User: Which surface of gluconokinase from Gluconobacter oxydans are we covering with this 75-residue minibinder?

The target sequence is MTEHETQMGLKPRFLVVMGVSGTGKTTVATGLATRLGWHFQEGDALHPPANVEKMSTGQPLTDADRAPWLALCHDWLREQVKAGHGAVLTCSALKRSYREQLRGDDLPIEFVHIDTSTGELADRLQRREGHFMPASLLPSQLATLEVPGDDEPVIRVSGEKHPDVVLEELIRHFQAED

The starting binder is MTEEQRAYYRFKFEVREAARRGEASEEKVVALIRRLAPPSRRLSEEELREAARRTLEEAKLILKASGFYPYFFRN

Model: The patch spans several helices, a strand and neighbouring loops, and mixes nonpolar, polar and charged side chains. All structures and outcomes here are computed, not measured, with each change judged by how a model rates the predicted interface. The starting binder has no reliable placement on the target.

User: What verdict would you give R6E/Y8L as a first step?

Model: Unfavourable; predicted binding goes down. In the binder's first helix, position 6 reverses charge and position 8 loses its aromatic ring. Neither version docks convincingly, so contacts cannot explain the drop.

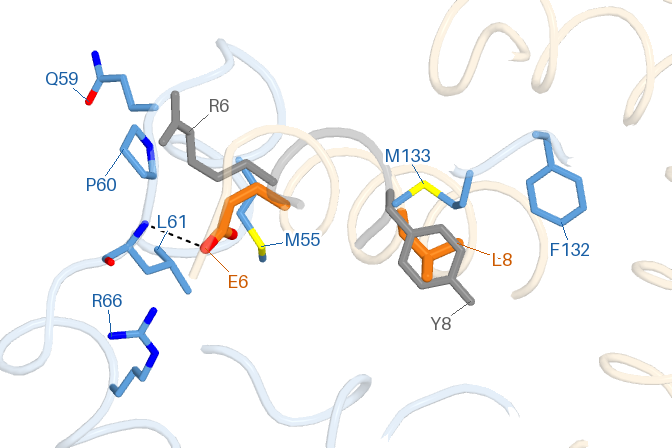
R6E/Y8L is shown near target Met55, Arg66 and Phe132, with old side chains gray, new ones orange and target residues blue. In every panel, a dashed line is a polar contact in that particular model; the text follows the consensus of the predictions, so the two can differ.

User: Does S66G/P70G outperform the starting design?

Model: No, they are predicted to perform alike. Glycines should loosen a binder loop and the fourth helix, but placement remains uncertain. The start stays the best design so far.

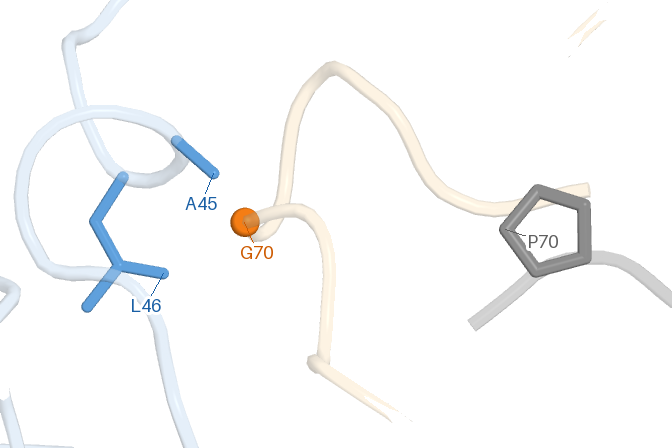
P70G is shown near target Ala45 and Leu46.

User: Good or bad for binding: Y8F?

Model: Bad, by prediction. Binder Tyr8 loses only its hydroxyl, which suggests that group is useful, though no dependable structure shows why.

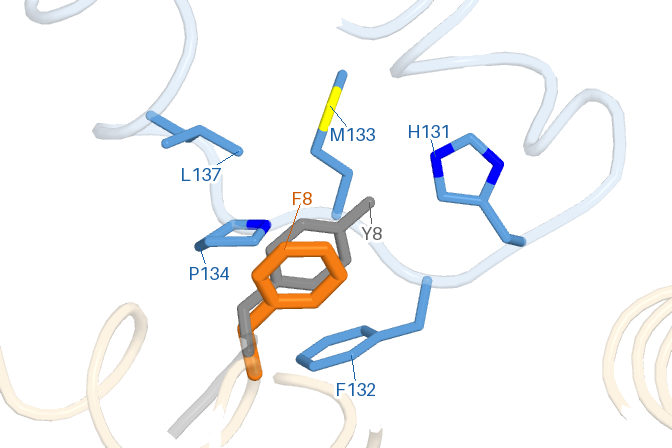
Y8F is shown near target Phe132, Pro134 and Leu137.

User: Would Y8V/E58Y bind better or worse than the start?

Model: Worse, the model predicts. The binder trades Tyr8 for a small branched residue and puts a ring in place of an acid in its third helix. Its position is still unresolved.

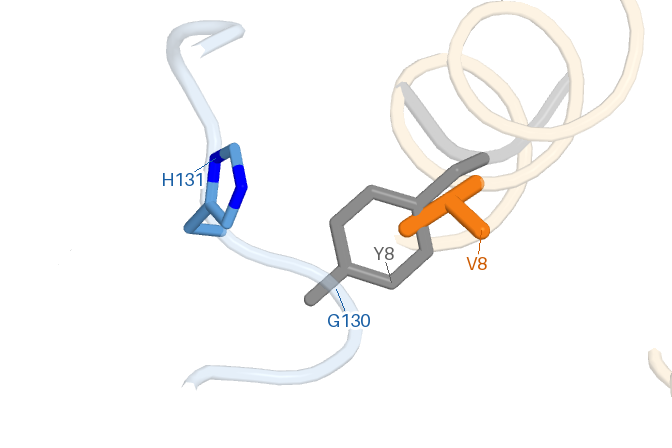
Y8V is shown near target Gly130 and His131.

User: What is the verdict on Y8Q/L61A?

Model: Unfavourable; computed binding falls. Glutamine keeps polarity without the ring, and alanine shortens binder Leu61 in the third helix. There are again no trustworthy contacts, but every variant lacking Tyr8 has fared worse.

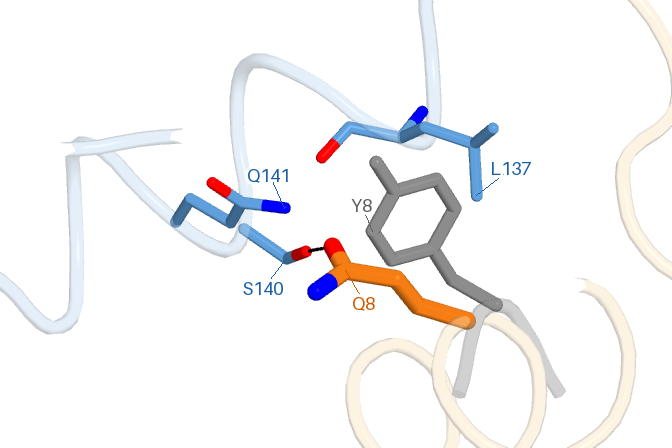
Y8Q is shown near target Leu137, Ser140 and Gln141.

User: Does Q5E/R16W/R41T outperform the start?

Model: Yes, it is predicted to, and it becomes the best design so far. The binder now takes a defined position. In its first helix, Glu5 rests against target Leu137, and Trp16 lies across target Glu42, Asp44 and Ala45. Binder Thr41, in a loop, makes no consistent contact. The broad tryptophan ring may help seat the helix, but the three substitutions share the credit.

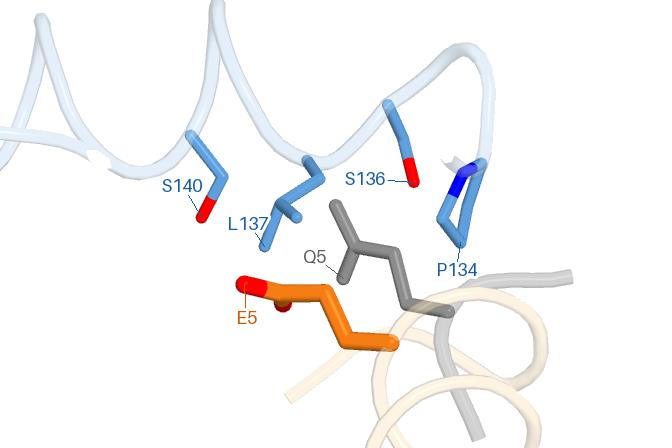
Q5E is shown near target Pro134, Ser136 and Leu137.

User: Is adding R10L/E17R good or bad?

Model: Good for predicted binding, so both carry forward. In the first helix, Leu10 touches target Ser56 as arginine did, while position 17 has no lasting contact either way. Binder Arg6 now meets target Met55 and hydrogen-bonds to its backbone. Removing a positive charge one turn away may help Arg6 settle.

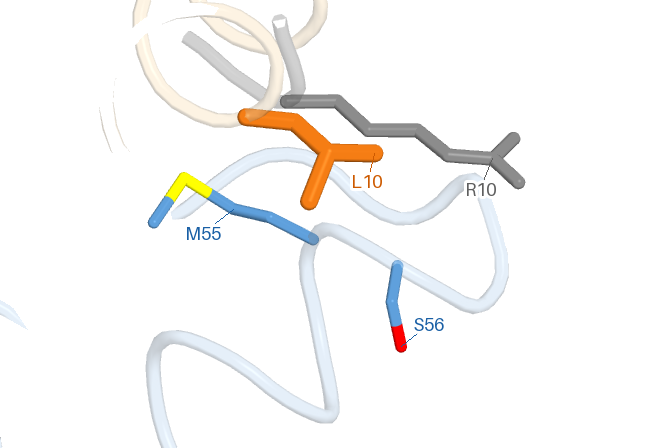
R10L is shown beside target Met55 and Ser56.

User: Would F13L/W16R bind better or worse than the best design so far?

Model: Neither; predicted binding is about the same, and the pair is not kept. Binder Phe13, in the first helix, touches target Asp44, His47, Val52 and Met55, whereas leucine reaches only Val52. Arg16 replaces the tryptophan's packing with a salt bridge to target Glu42, and binder Glu5 pairs with target Arg66. Charge pairing may offset the lost packing.

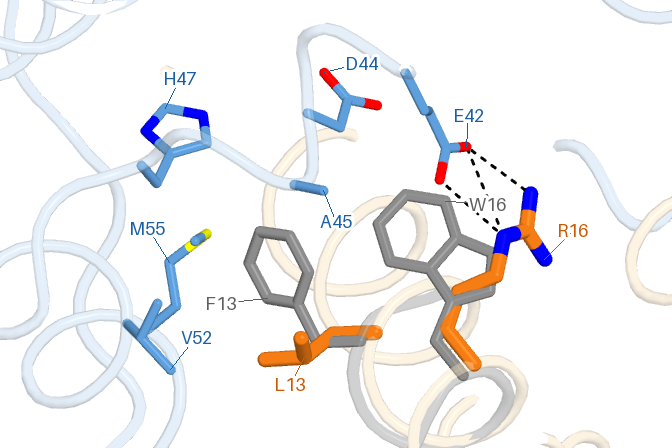
F13L/W16R is shown with target Glu42, Asp44, His47 and Val52.

User: How would you judge L61D?

Model: Unfavourable; modelled binding goes down. Binder Leu61 sits against target Thr30, but aspartate only grazes it. The binder shifts, and its Glu4 loses hydrogen bonds to target Ser136. A short, charged side chain probably covers the threonine poorly.

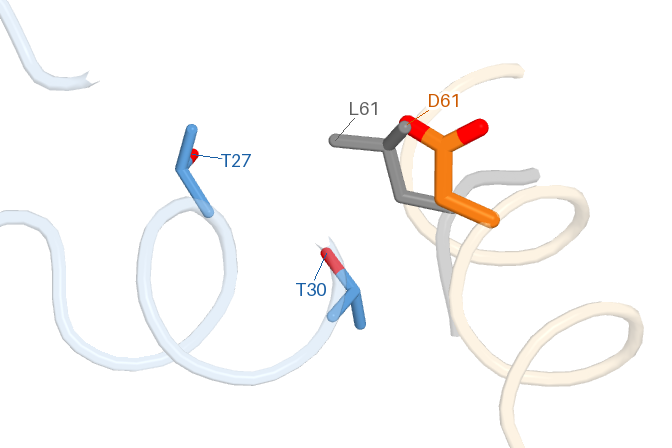
L61D is shown beside target Thr27 and Thr30.

User: Does A59V/L63E beat the best design so far?

Model: Yes, in the prediction, and both are kept. Neither third-helix position holds a contact with the target before or after. Elsewhere, binder Leu43 gains contact with target Arg128, while binder Glu4 loses its bond to the backbone of target Ser136. These contacts do not clearly explain the gain, which may be indirect.

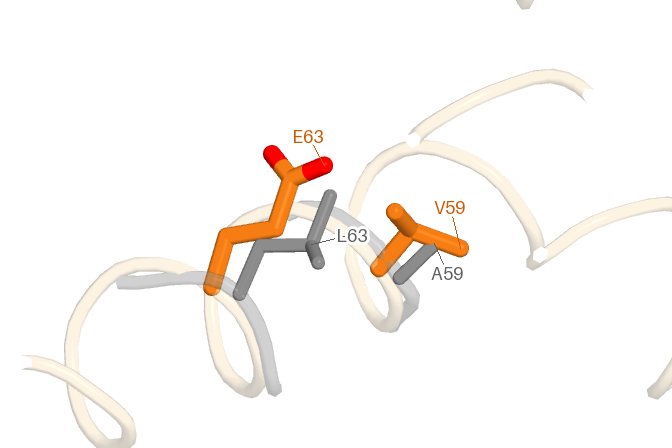
A59V/L63E is shown with no target residue close enough to draw.

User: Good or bad: E4D?

Model: Good, though the predicted gain is slight, and it carries forward. Near the start of the first helix, Glu4 touches target Pro134 and Ser136 and hydrogen-bonds to the serine. Aspartate keeps all that and adds hydrogen bonds to the backbone of target Ala135 and Ser136. The shorter chain seems to place the same charge more suitably.

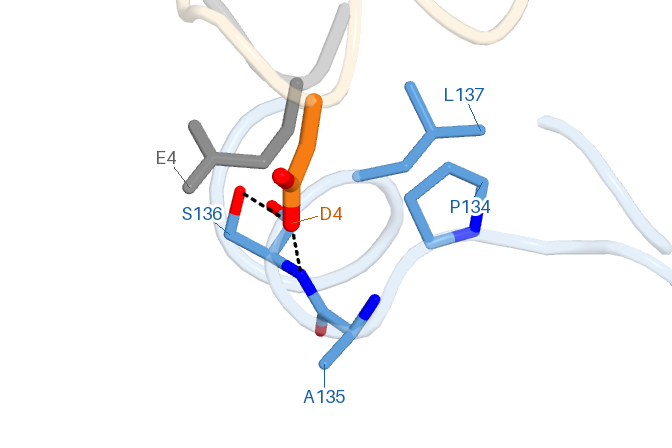
E4D is shown beside target Pro134, Ala135 and Ser136.

User: Would W16R/L61I bind better or worse?

Model: Worse than the best design so far, by prediction. Binder Arg16 again swaps broad packing for a salt bridge to target Glu42. Binder Leu61 now spans target Thr27 and Thr30, while isoleucine reaches only Thr30. Lost coverage is a plausible cause, but W16R also appears in a neutral step, so it cannot be singled out.

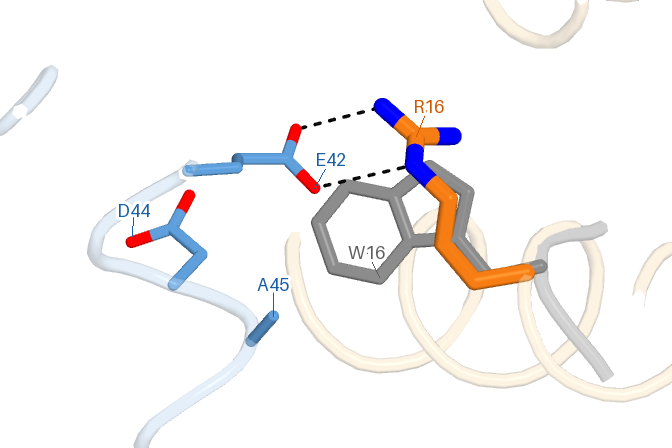
W16R is shown beside target Glu42, Asp44 and Ala45.

User: What verdict does E5V/F13N get?

Model: Very unfavourable; predicted binding falls sharply. Binder Val5 loses the glutamate's contact with target Leu137. Asn13 leaves the phenylalanine's site at target His47, Val52 and Met55, instead hydrogen-bonding to target Gln41 and the backbone of Phe40 and Glu42. The binder sits differently altogether, perhaps because a small polar residue cannot hold that largely nonpolar site, though either substitution could contribute.

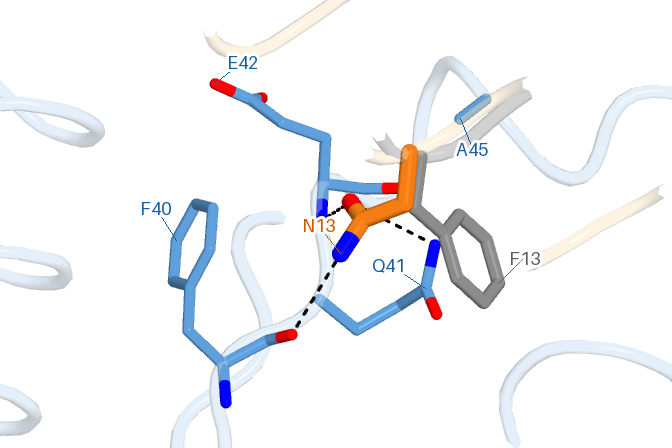
F13N is shown near target Phe40, Gln41 and Glu42.

User: Does S66F/Y71I outperform the best design so far?

Model: No, it is expected to underperform. Binder Ser66 nestles against target Phe40, a contact that phenylalanine fails to keep. In the fourth helix, position 71 moves from target Pro49 to Val52. New contacts with target His131 apparently do not compensate.

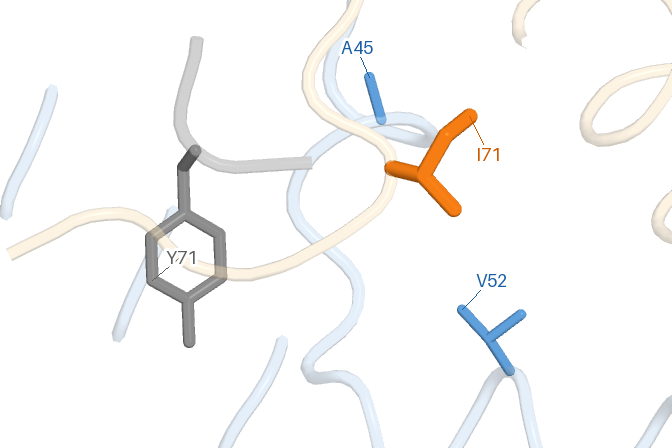
Y71I is shown near target Ala45 and Val52.

User: Is Y8L/F13S good or bad for binding?

Model: Bad, with a large predicted loss. Binder Tyr8 covers target Phe132, Pro134 and Leu137, while binder Phe13 covers target His47, Val52 and Met55. Without both rings, the model can no longer place the binder reliably, suggesting that together they anchor the first helix.

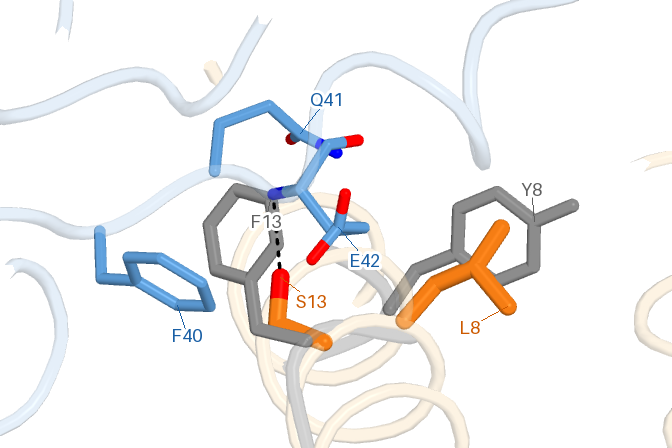
Y8L/F13S is shown near target Phe40, Gln41 and Glu42.

User: Would M1V/P38F bind better or worse?

Model: Worse, according to the model. At the binder's tip, valine keeps target Pro60 and Leu61 and adds a backbone hydrogen bond to the latter, but loses target Met55. In a binder loop, Phe38 adds target Phe132 to the proline's contact with Pro134. Meanwhile, binder Asp4 loses its packing and its bond to the backbone of target Ser136, so the larger ring may be disturbing that region.

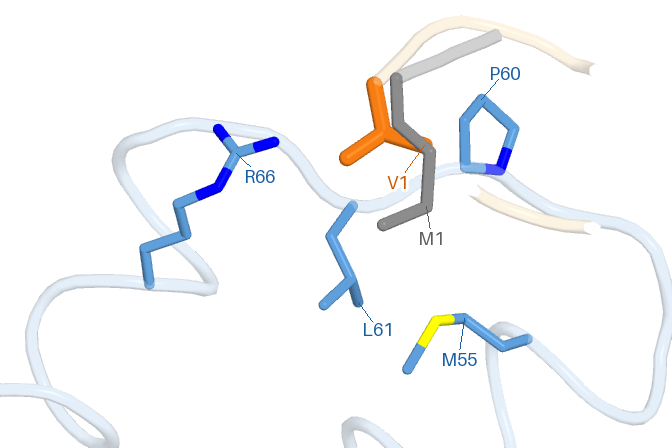
M1V is shown near target Met55, Pro60 and Leu61.

User: What is your verdict on R6F?

Model: Unfavourable; computed binding drops. Phenylalanine keeps the arginine's contacts with target Met55, Gly58 and Gln59 and adds Pro60, but its ring cannot hydrogen-bond to the Met55 backbone. Binder Asp4 and Leu10 also lose contacts. That hydrogen bond may matter more than extra nonpolar surface.

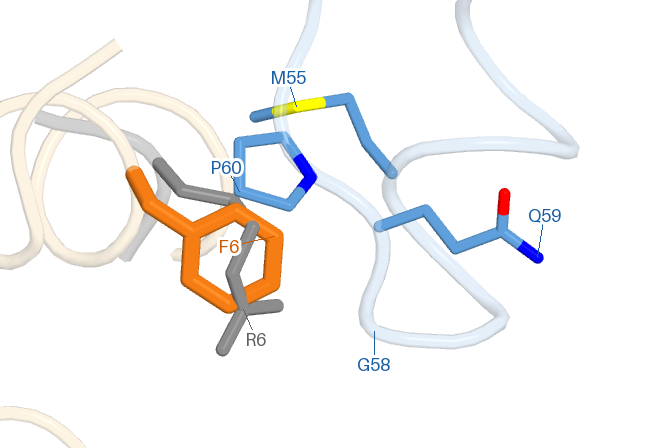
R6F is shown beside target Met55, Gly58, Gln59 and Pro60.

User: Does K12N/Y71R outperform the best design so far?

Model: No, their predicted binding is alike, so the pair is not kept. In the first helix, Asn12 loses the lysine's salt bridge to target Asp44, and binder Tyr9 and Trp16 lose contact there too. Arg71 leaves target Pro49 for Gln41 and Leu46, with its backbone hydrogen-bonding to Gln41. The gains and losses may cancel.

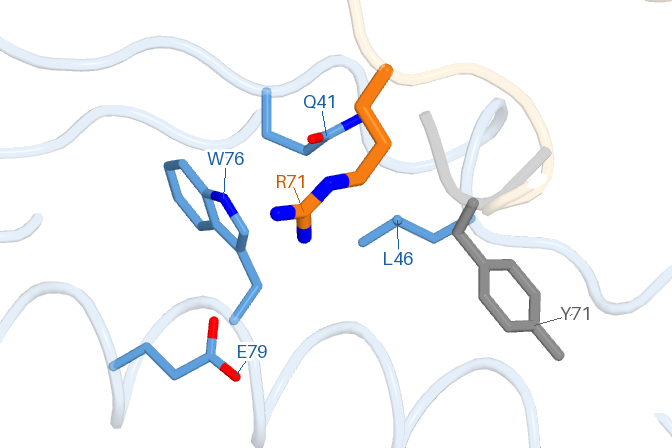
Y71R is shown near target Gln41, Leu46, Trp76 and Glu79.

User: Which design is best overall?

Model: The one carrying E4D/Q5E/R10L/R16W/E17R/R41T/A59V/L63E. It is predicted to bind far better than the start, with moderate confidence in its interface.

Its sequence is MTEDERAYYLFKFEVWRAARRGEASEEKVVALIRRLAPPSTRLSEEELREAARRTLEEVKLIEKASGFYPYFFRN

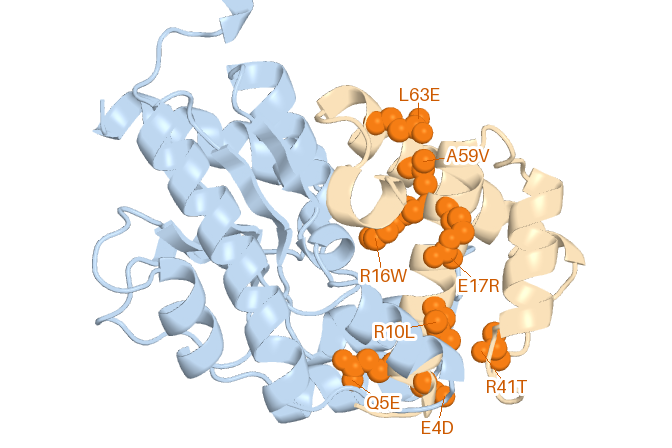
The final complex shows the target in pale blue and the binder in pale orange, with substituted side chains as orange spheres.

User: What does this target want from a binder?

Model: The predictions favour a first helix that presents aromatic rings to separate patches: Tyr8 to target Phe132, Pro134 and Leu137, and Phe13 to target His47, Val52 and Met55. Binder Trp16 covers target Glu42, Asp44 and Ala45, although leucine at 13 with arginine at 16 does about as well.

They also favour side chains that hydrogen-bond to the target's backbone: a short acid at binder position 4 for target Ala135 and Ser136, and arginine at 6 for target Met55. On the binder's third helix, nonpolar Leu61 suits target Thr27 and Thr30. Single substitutions support these three choices. The case for keeping binder Met1, Pro38 and Ser66 rests only on paired changes.

The predictions argue against replacing binder Tyr8, putting an acid at 61 or trading Arg6 for a ring, and, less directly, against small polar residues at 13. They give little reason to add nonpolar bulk where it costs existing hydrogen bonds.